Client: What surface does this antibody Fv cover on its target, a type VI secretion protein?

Target sequence: MVDKDILKKRLEAANFISNNGRVLRTINVLRYKYSELKSVESVVAMDGVEKWEFLDCVNYLTEERYIRLRDIATKNEVLELSQDVNYRNLEAKLTSKGIKLLARGIIDDMVEV

Starting design: VH: QVQLQQSGAELVKPGASVKLSCKASGYTFTKYFIYWVKQRPGQGLEWIGEINPSNGKTNFNEKFKSKATLTVDKSSSTAYMQLSSLTSEDSAVYYCTRMGADGYWGQGTLVTVSA VL: DIQMTQSPASLSVSVGETVTITCRASENIYFYLAWYQQKQGKSPQLLVYAADILEDGVPSRFSGSGSGTQYSLKINSLQSEDFGSYYCQHNGQKTQTFGGGTKLEIK

Structure prediction before any mutation:
């Protein structure tokens, strides 16, 4: 009998790869403007992406510098999500690296494009 | 410094096959797709296909699926394209390129198919 | 697959003029468009990626614009070294598509 916890972990890993692509493509729709993270979350939620999955993706995409985060009010760059940062106050924009990933120039096995 | 060095010109007979090479240097070979592009004399650019050097996976323009085979050798950082059953329609310059990334192109390889 | 229709096919202009080349996609391509310049006997060179971002080292007289299905490359104050062929390229899917090209000739 296959262990259900192992199956769940494998599904979550596959979802992570696909969800990274969904989040990045969603931000690209409005790439001339910063996209509020709460708006991006609402769009990807229509595909079944849960909040914790969305935040994992934002953290990965920010860490890898595919997206740039900033505070909506102050316009100050935010380099990472932390417990002290309310993501609903943040907006994101693609970097040149994120654009080239979506254009199938750069390879990242953790992002399905 | 990024380089894509392509093999030299080929003069081949109809019905034969040819294998073109594209040696990459100055970057991590497995981090970028390699694309192949055809240009007949006086004509525009035509995409042949792509290869992911990390896993060897390919995607092709349907027109070229039965014509071209794409491979890589990770140990030499070299991409290859084999063209089979050559006809005069295959006479062209063939480019390898990091299209989609920095747009760096090899210098091209002229293939001439002559009876 | 997405079809790219590039116009004009050729253009004869004088140094100092402003030139606009257009590409129309068969459907929305969401800024997944690049522009290439190819001089006689040379490899193509990237000018613009992501519809409107100049590649490093490209003169500022070049600019890209557009959205949805229609995109343009503009060359202000044409120089003699700008003559050659220009191609748009869609790169937002696994299948890549080039426009038919525009041959820019100096009058």
């Amino acid at each position: 009998m296959v262990d259900k916890d192992i199956l769940k972990k494998r599904l979550e890993a596959a979802n992570f790869i696909s969800n990274n692509g969904r989040v990045l493509r969603t931000i690209n729709v409005l790439r001339y403007k910063y996209s509020e993270l709460k708006s991006v979350e609402s769009v990807v939620a229509m595909d079944g992406v849960e909040k914790w999955e969305f935040l994992d993706c934002v953290n990965y995409l920010t860490e890898e510098r595919y997206i740039r985060l900033r505070d909506i009010a102050t316009k100050n760059e935010v380099l990472e999500l932390s417990q002290d940062v309310n993501y609903r106050n943040l907006e994101a924009k693609l970097t040149s690296k994120g654009i080239k990933l979506l254009a199938r120039g750069i390879i990242d096995d953790m992002v399905e494009v | 410094q990024v380089q894509l060095q392509q093999s030299g010109a080929e003069l081949v007979k109809p019905g034969a096959s040819v294998k073109l090479s594209c040696k990459a240097s100055g970057y991590t070979f497995t981090k970028y797709f390699i694309y192949w592009v055809k240009q007949r004399p006086g004509q525009g650019l035509e995409w042949i296909g792509e290869i992911n050097p990390s896993n060897g996976k390919t995607n092709f323009n349907e027109k070229f699926k039965s014509k071209a085979t794409l491979t890589v050798d990770k140990s030499s950082s070299t991409a290859y394209m084999q063209l089979s059953s050559l006809t005069s329609e295959d006479s062209a310059v063939y480019y390898c390129t990091r299209m989609g990334a920095d747009g760096y192109w090899g210098q091209g390889t002229l293939v001439t198919v002559s009876a | 697959d997405i079809q790219m229709t590039q116009s004009p096919a050729s253009l004869s202009v004088s140094v100092g003029e402003t030139v606009t080349i257009t590409c129309r996609a068969s459907e929305n391509i969401y800024f997944y468009l690049a522009w290439y310049q190819q001089k006689q006997g040379k490899s193509p060179q990237l000018l613009v990626y992501a519809a409107d971002i100049l590649e490093d080292g490209v003169p500022s007289r070049f600019s890209g614009s557009g959205s949805g299905t229609q995109y343009s490359l503009k060359i202000n104050s044409l120089q003699s070294e700008d003559f050659g062929s220009y191609y748009c390229q869609h790169n937002g899917q696994k299948t890549q598509t080039f426009g038919g090209g525009t041959k820019l000739e100096i009058k």

Consultant: It covers a helical patch around target N28 and another stretch from I99 into the loop at R104 to I107. Binder residues are marked HC or LC, for heavy or light chain, and numbered sequentially along each. All structures and outcomes here are computed, with no binder made or measured.

Client: Taking the starting design as the parent, what do HC A101G, HC D102E and LC Y32M do?

Consultant: They are predicted to be tolerated, with no real gain, so the parent stays. LC M32 gives up the tyrosine's hydrogen bond to target N28 but adds packing on A103 to that on L102. HC G101 only grazes target G105, and HC E102 hardly reaches K100.

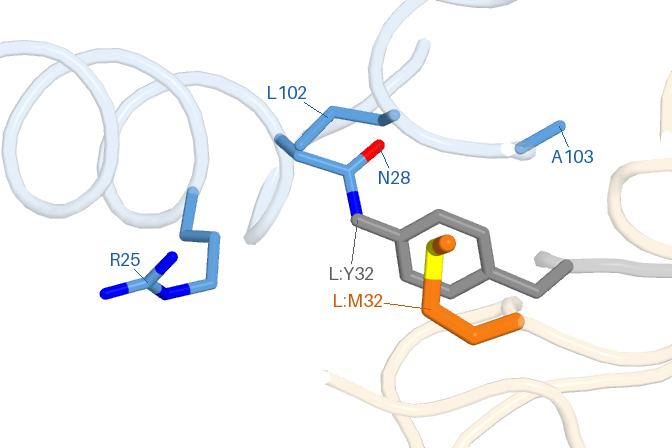
LC Y32M near target N28, L102 and A103, with the old side chain gray, the new one orange and the target blue. Only one of the repeated predictions is pictured each time, with dashes for its possible hydrogen bonds; the text goes by what most predictions agree on, which may be fewer bonds.

Client: And HC A101S with LC Y30N?

Consultant: That pair is expected to hurt badly. The serine loses the alanine's packing on target G105, and LC position 30 no longer makes its backbone hydrogen bond to target N28. Either loss could be responsible.

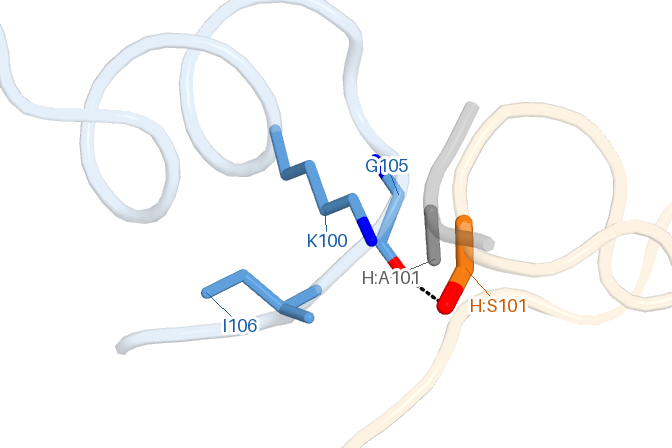
HC A101S with target K100, G105 and I106.

Client: What about HC T30I, F33I and Y35F?

Consultant: They are predicted to impair binding severely. HC I33 still rests on target I107 but loses the packing on R104 and the backbone bond to G105. HC F35 has no hydroxyl to bond with the target R104 backbone, while HC position 30 remains peripheral.

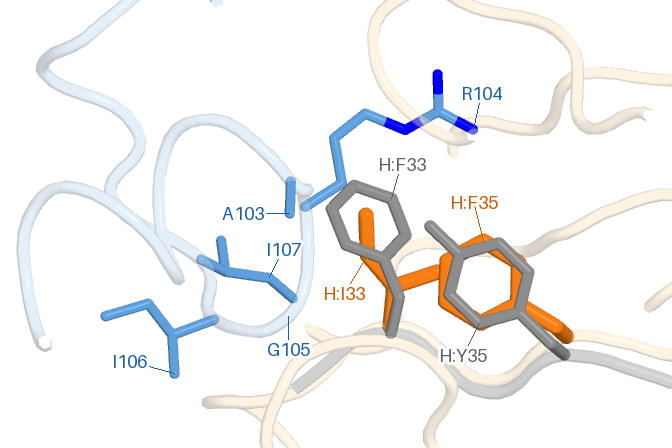
HC F33I and Y35F beside target A103 to I107.

Client: How do HC A101D and LC D52I fare?

Consultant: They are predicted to be very damaging, and the complex cannot be placed with confidence. HC A101 lies against target G105 in the parent, where a charged group may fit poorly, but there are no reliable new contacts to check.

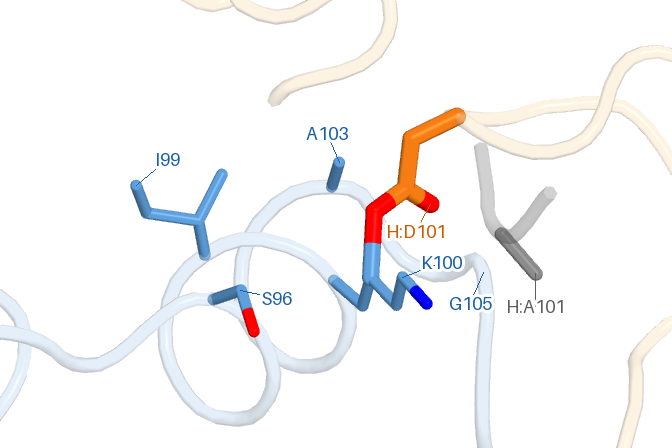
HC A101D with target I99, K100, A103 and G105.

Client: Suppose the mutant has HC F33I, HC E50D and LC Y49D?

Consultant: Affinity is expected to drop sharply, again without a trustworthy pose. In the parent, HC F33 and E50 hold target R104 by packing and a salt bridge, and LC Y49 lies on target I99 and K100. Disturbing them together may remove too much support.

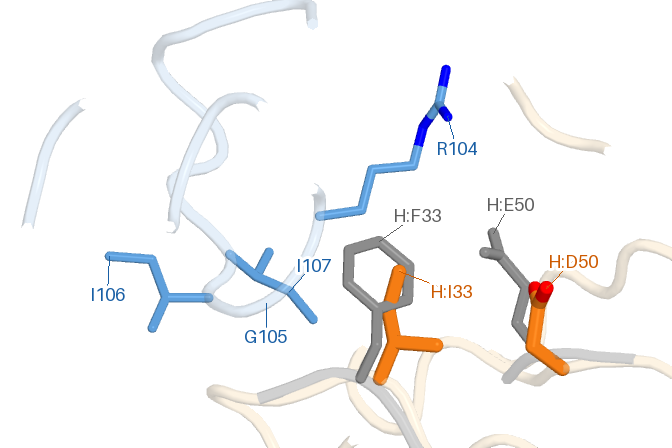
HC F33I and E50D beside target R104 to I107.

Client: What happens with HC A101G, LC Q93H and LC Q96N?

Consultant: This mutant is predicted to improve binding and becomes the parent. LC Q93 only brushes target R104, whereas the histidine packs on R25, E112 and V113 and hydrogen-bonds to R25 and the V113 backbone. HC G101 and LC N96 make no lasting contact, so the histidine is the likeliest contributor, though HC N52 also gains a bond to target D109.

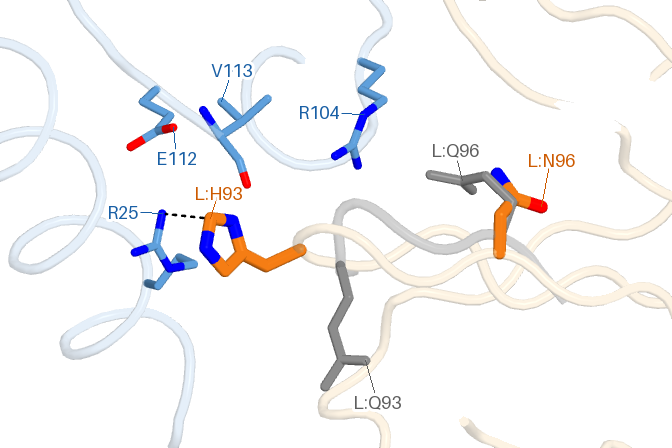
LC Q93H and Q96N near target R25, R104, E112 and V113, with the old binder overlaid on the new pose.

Client: From there, how about HC Y35I, LC Y49H and LC I53P?

Consultant: They are expected to reduce affinity. LC H49 keeps the tyrosine's contact with target A103, but HC position 35 leaves target R104 and the proline gives up the isoleucine's hydrophobic packing on target I99.

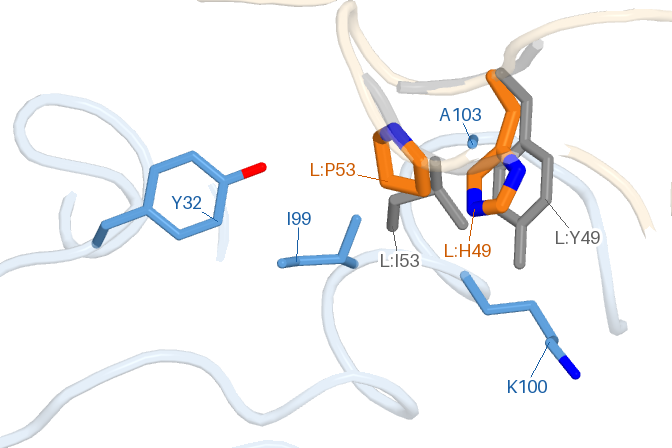
LC Y49H and I53P with target Y32, I99, K100 and A103.

Client: And HC D102E with LC Y32M on this parent?

Consultant: Here the pair is predicted to be advantageous, and both are carried forward. LC Y32 packs only on target L102 in this parent, while the flexible methionine covers A103 too, which plausibly suits this nonpolar patch. HC position 102 has no stable contact before or after.

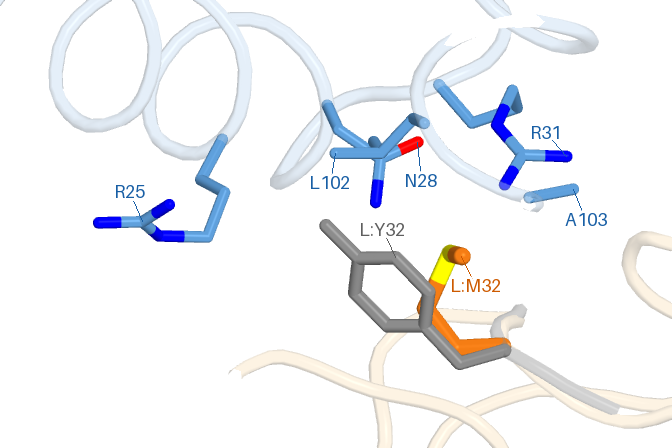
LC Y32M with target R25, N28, L102 and A103.

Client: What follows from LC M32Y and G92Q?

Consultant: A large loss of affinity is predicted. The tyrosine packs on target R25 in place of A103, LC position 92 loses its backbone bond to target R104, and LC H93 loses its bond to R25. The bulkier residues may unsettle the neighbouring histidine.

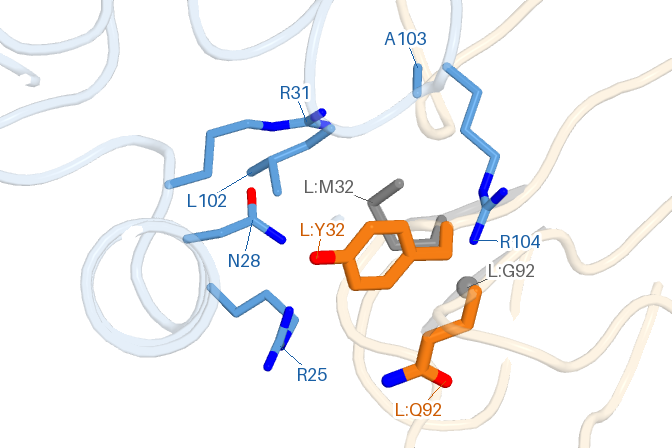
LC M32Y and G92Q near target R25, L102, A103 and R104.

Client: What of LC Y30G, F31P and Y49I?

Consultant: They are expected to hurt considerably. LC G30 loses the backbone bond to target N28 and the packing on V29. LC P31 finds target N28 and I99 but leaves R31, and LC position 49 stays marginal. The heavy chain gains backbone bonds to target A103 through G105, apparently too little to compensate.

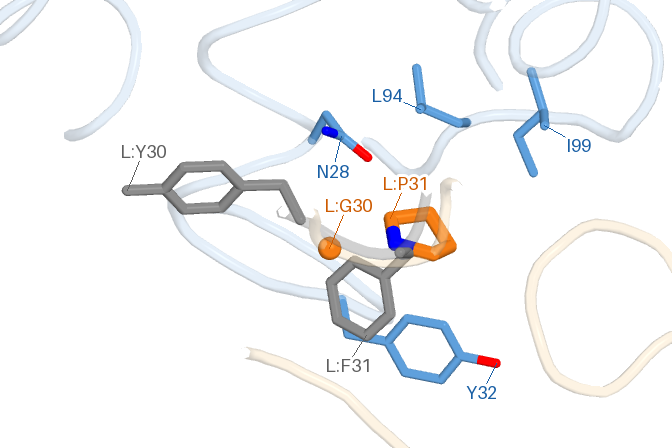
LC F31P and Y30G near target N28, Y32 and I99, with the old binder overlaid on the new pose.

Client: How does HC Y35N with LC E55D compare?

Consultant: It is expected to enhance affinity and takes over as the parent. Neither new residue holds the target, and the tyrosine's packing on target R104 disappears. However, HC G100 gains a backbone-to-backbone bond with target G105, and HC E102 forms a salt bridge with target K100. The benefit may be indirect, through how the HC loop settles.

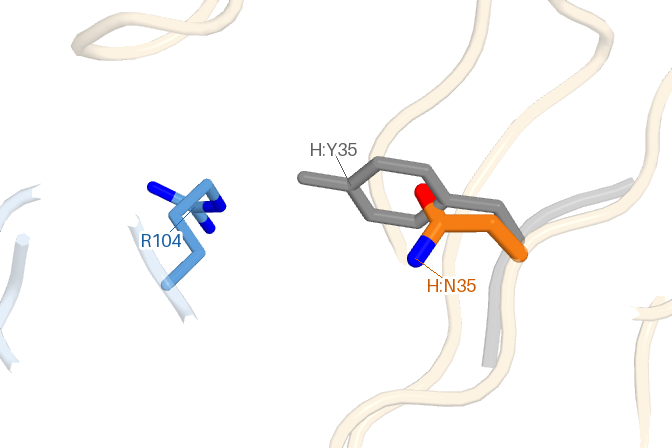
HC Y35N with target R104.

Client: Next, HC Y32H, LC M32Y and LC H93R?

Consultant: These are predicted to impair binding. LC R93 loses the histidine's hydrogen bonds and puts positive charge beside target R25. LC Y32 gives up target A103, and HC H32 trades packing on target G105 and I106 for one bond to the G105 backbone.

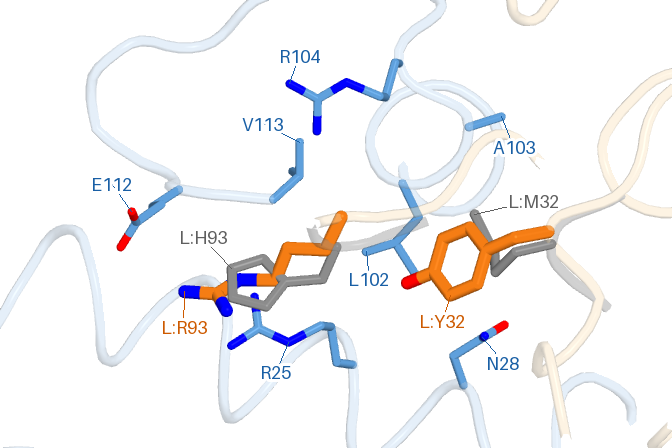
LC H93R and M32Y near target R25, L102, A103 and V113.

Client: And HC G100L with LC M32Y?

Consultant: That mutant is predicted to be damaging. The leucine packs on target A103, which LC position 32 vacates, but the backbone bond to target G105 and the HC E102 salt bridge both vanish. A large side chain may keep the loop from lying close.

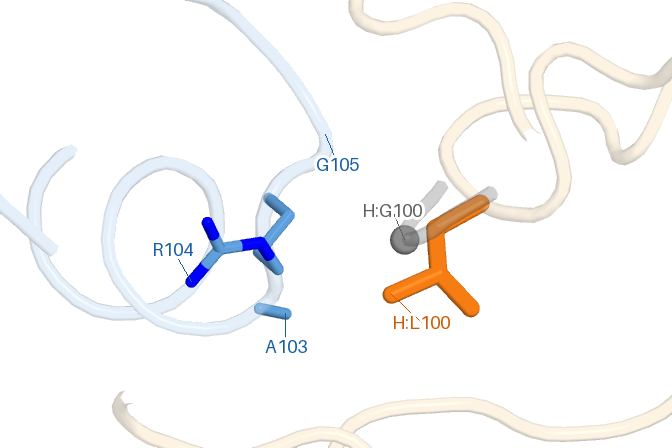
HC G100L beside target A103, R104 and G105.

Client: What about HC K31R, HC G100S and LC F31M?

Consultant: They are predicted to be tolerated, leaving the parent in place. HC R31 keeps the bond to target I107, which needs only backbone atoms. HC S100 bonds to the target A103 backbone instead of G105, and LC M31 loses packing on target Y32 but adds a backbone bond to target R31.

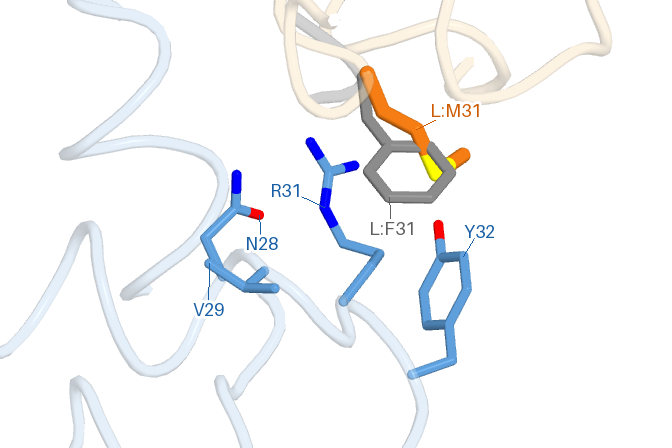
LC F31M with target N28, V29, R31 and Y32.

Client: How do HC N52L and LC D52P behave?

Consultant: They are expected to hurt. Leucine still packs on target I107 but cannot hydrogen-bond to D109, and proline loses the aspartate's bond to target Y32. The backbone bonds from HC K31 and G100 to the target loop also go.

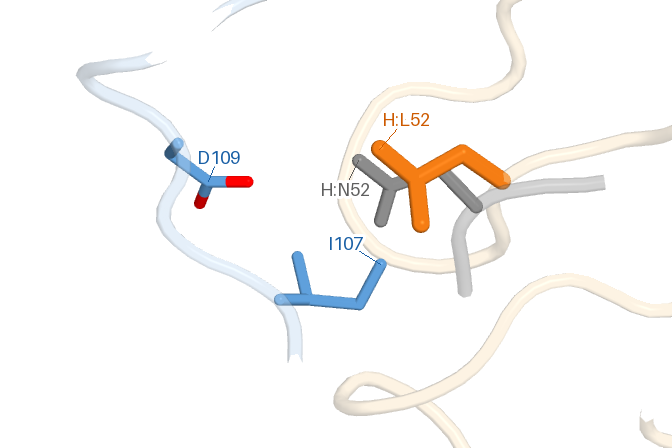
HC N52L with target I107 and D109.

Client: And HC F33L, E50D and N55L?

Consultant: Little change in affinity is expected, so the parent is kept. HC L33 preserves packing on both target R104 and I107, and HC L55 settles against target D109. The shorter HC D50 loses the salt bridge to R104, which suggests that bridge is dispensable in this setting.

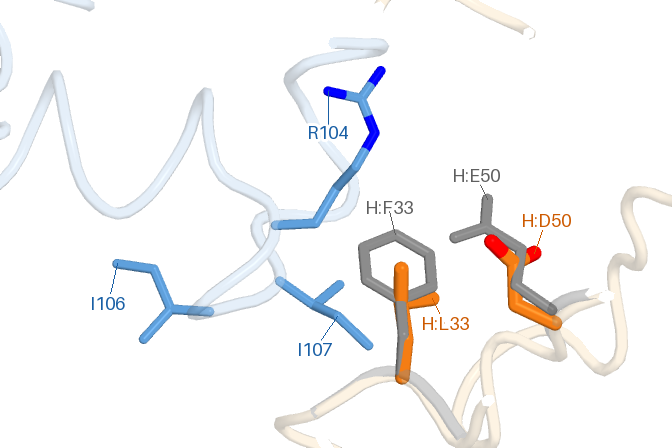
HC F33L and E50D beside target R104, I106 and I107.

Client: What do HC G100P and LC H93R give?

Consultant: They are predicted to be highly damaging. Proline packs on target A103 and R104 but loses the bond to G105, perhaps because it lacks a backbone NH and stiffens the loop. LC R93 keeps the bond to target V113, yet again faces the like charge of R25.

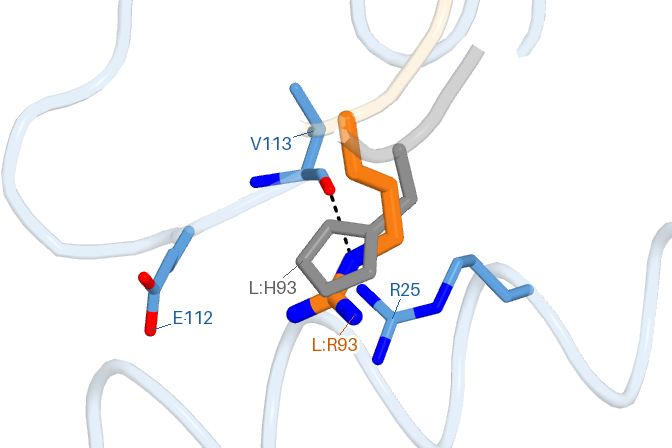
LC H93R with target R25, E112 and V113.

Client: How about HC N52L with LC N91Y?

Consultant: Affinity is expected to fall steeply. LC Y91 adds packing on target L102 and A103, but HC L52 loses its hold on target I107 and D109, and HC residues 31 to 33 shed contacts with the same loop. The light chain's gain may come at the heavy chain's expense.

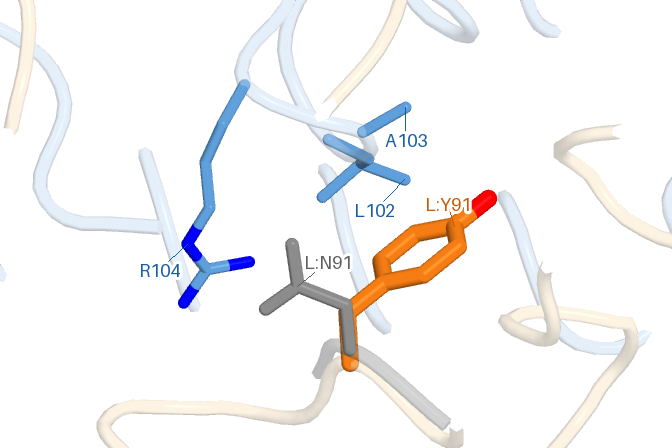
LC N91Y beside target L102, A103 and R104.

Client: Which design comes out best overall?

Consultant: The one carrying HC Y35N, A101G and D102E with LC Y32M, E55D, Q93H and Q96N. It is predicted to bind far better than the starting design, and its modelled interface is confident.

Final design: VH: QVQLQQSGAELVKPGASVKLSCKASGYTFTKYFINWVKQRPGQGLEWIGEINPSNGKTNFNEKFKSKATLTVDKSSSTAYMQLSSLTSEDSAVYYCTRMGGEGYWGQGTLVTVSA VL: DIQMTQSPASLSVSVGETVTITCRASENIYFMLAWYQQKQGKSPQLLVYAADILDDGVPSRFSGSGSGTQYSLKINSLQSEDFGSYYCQHNGHKTNTFGGGTKLEIK

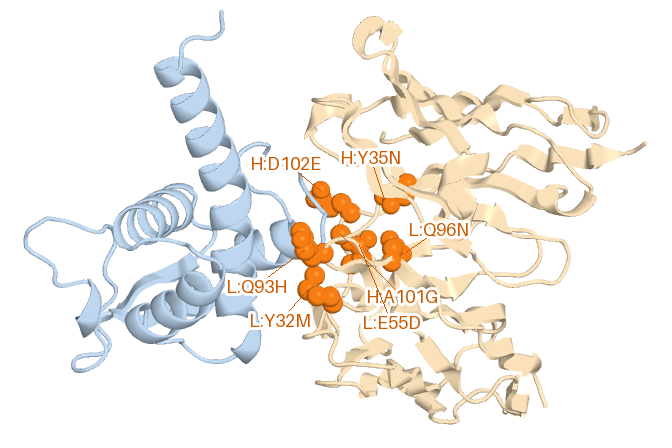
The whole final complex, with the target pale blue, the binder pale orange and side chains that differ from the start as orange spheres.

Client: So what does this target want from a binder?

Consultant: The predictions favor a close fit along the target loop from R104 to D109. That means backbone bonds from HC K31 and G100, packing from HC Y32, phenylalanine or leucine at HC 33, and asparagine at HC 52 to bond with target D109. Small residues suit HC 35, 100 and 101, with asparagine, glycine and glycine in the best design, where HC E102 pairs with target K100.

On the light chain, they favor histidine at LC 93 against target R25, E112 and V113, and methionine at LC 32 over target L102 and A103. Large hydrophobic side chains at LC 30, 31 and 53 cover target V29, R31 and I99.

They argue against positive charge facing target R25, leucine or proline at HC 100, serine or aspartate at HC 101, leucine at HC 52, isoleucine at HC 33, and added bulk at LC 91 or 92. Because every mutant combines mutations, each of these preferences remains an inference.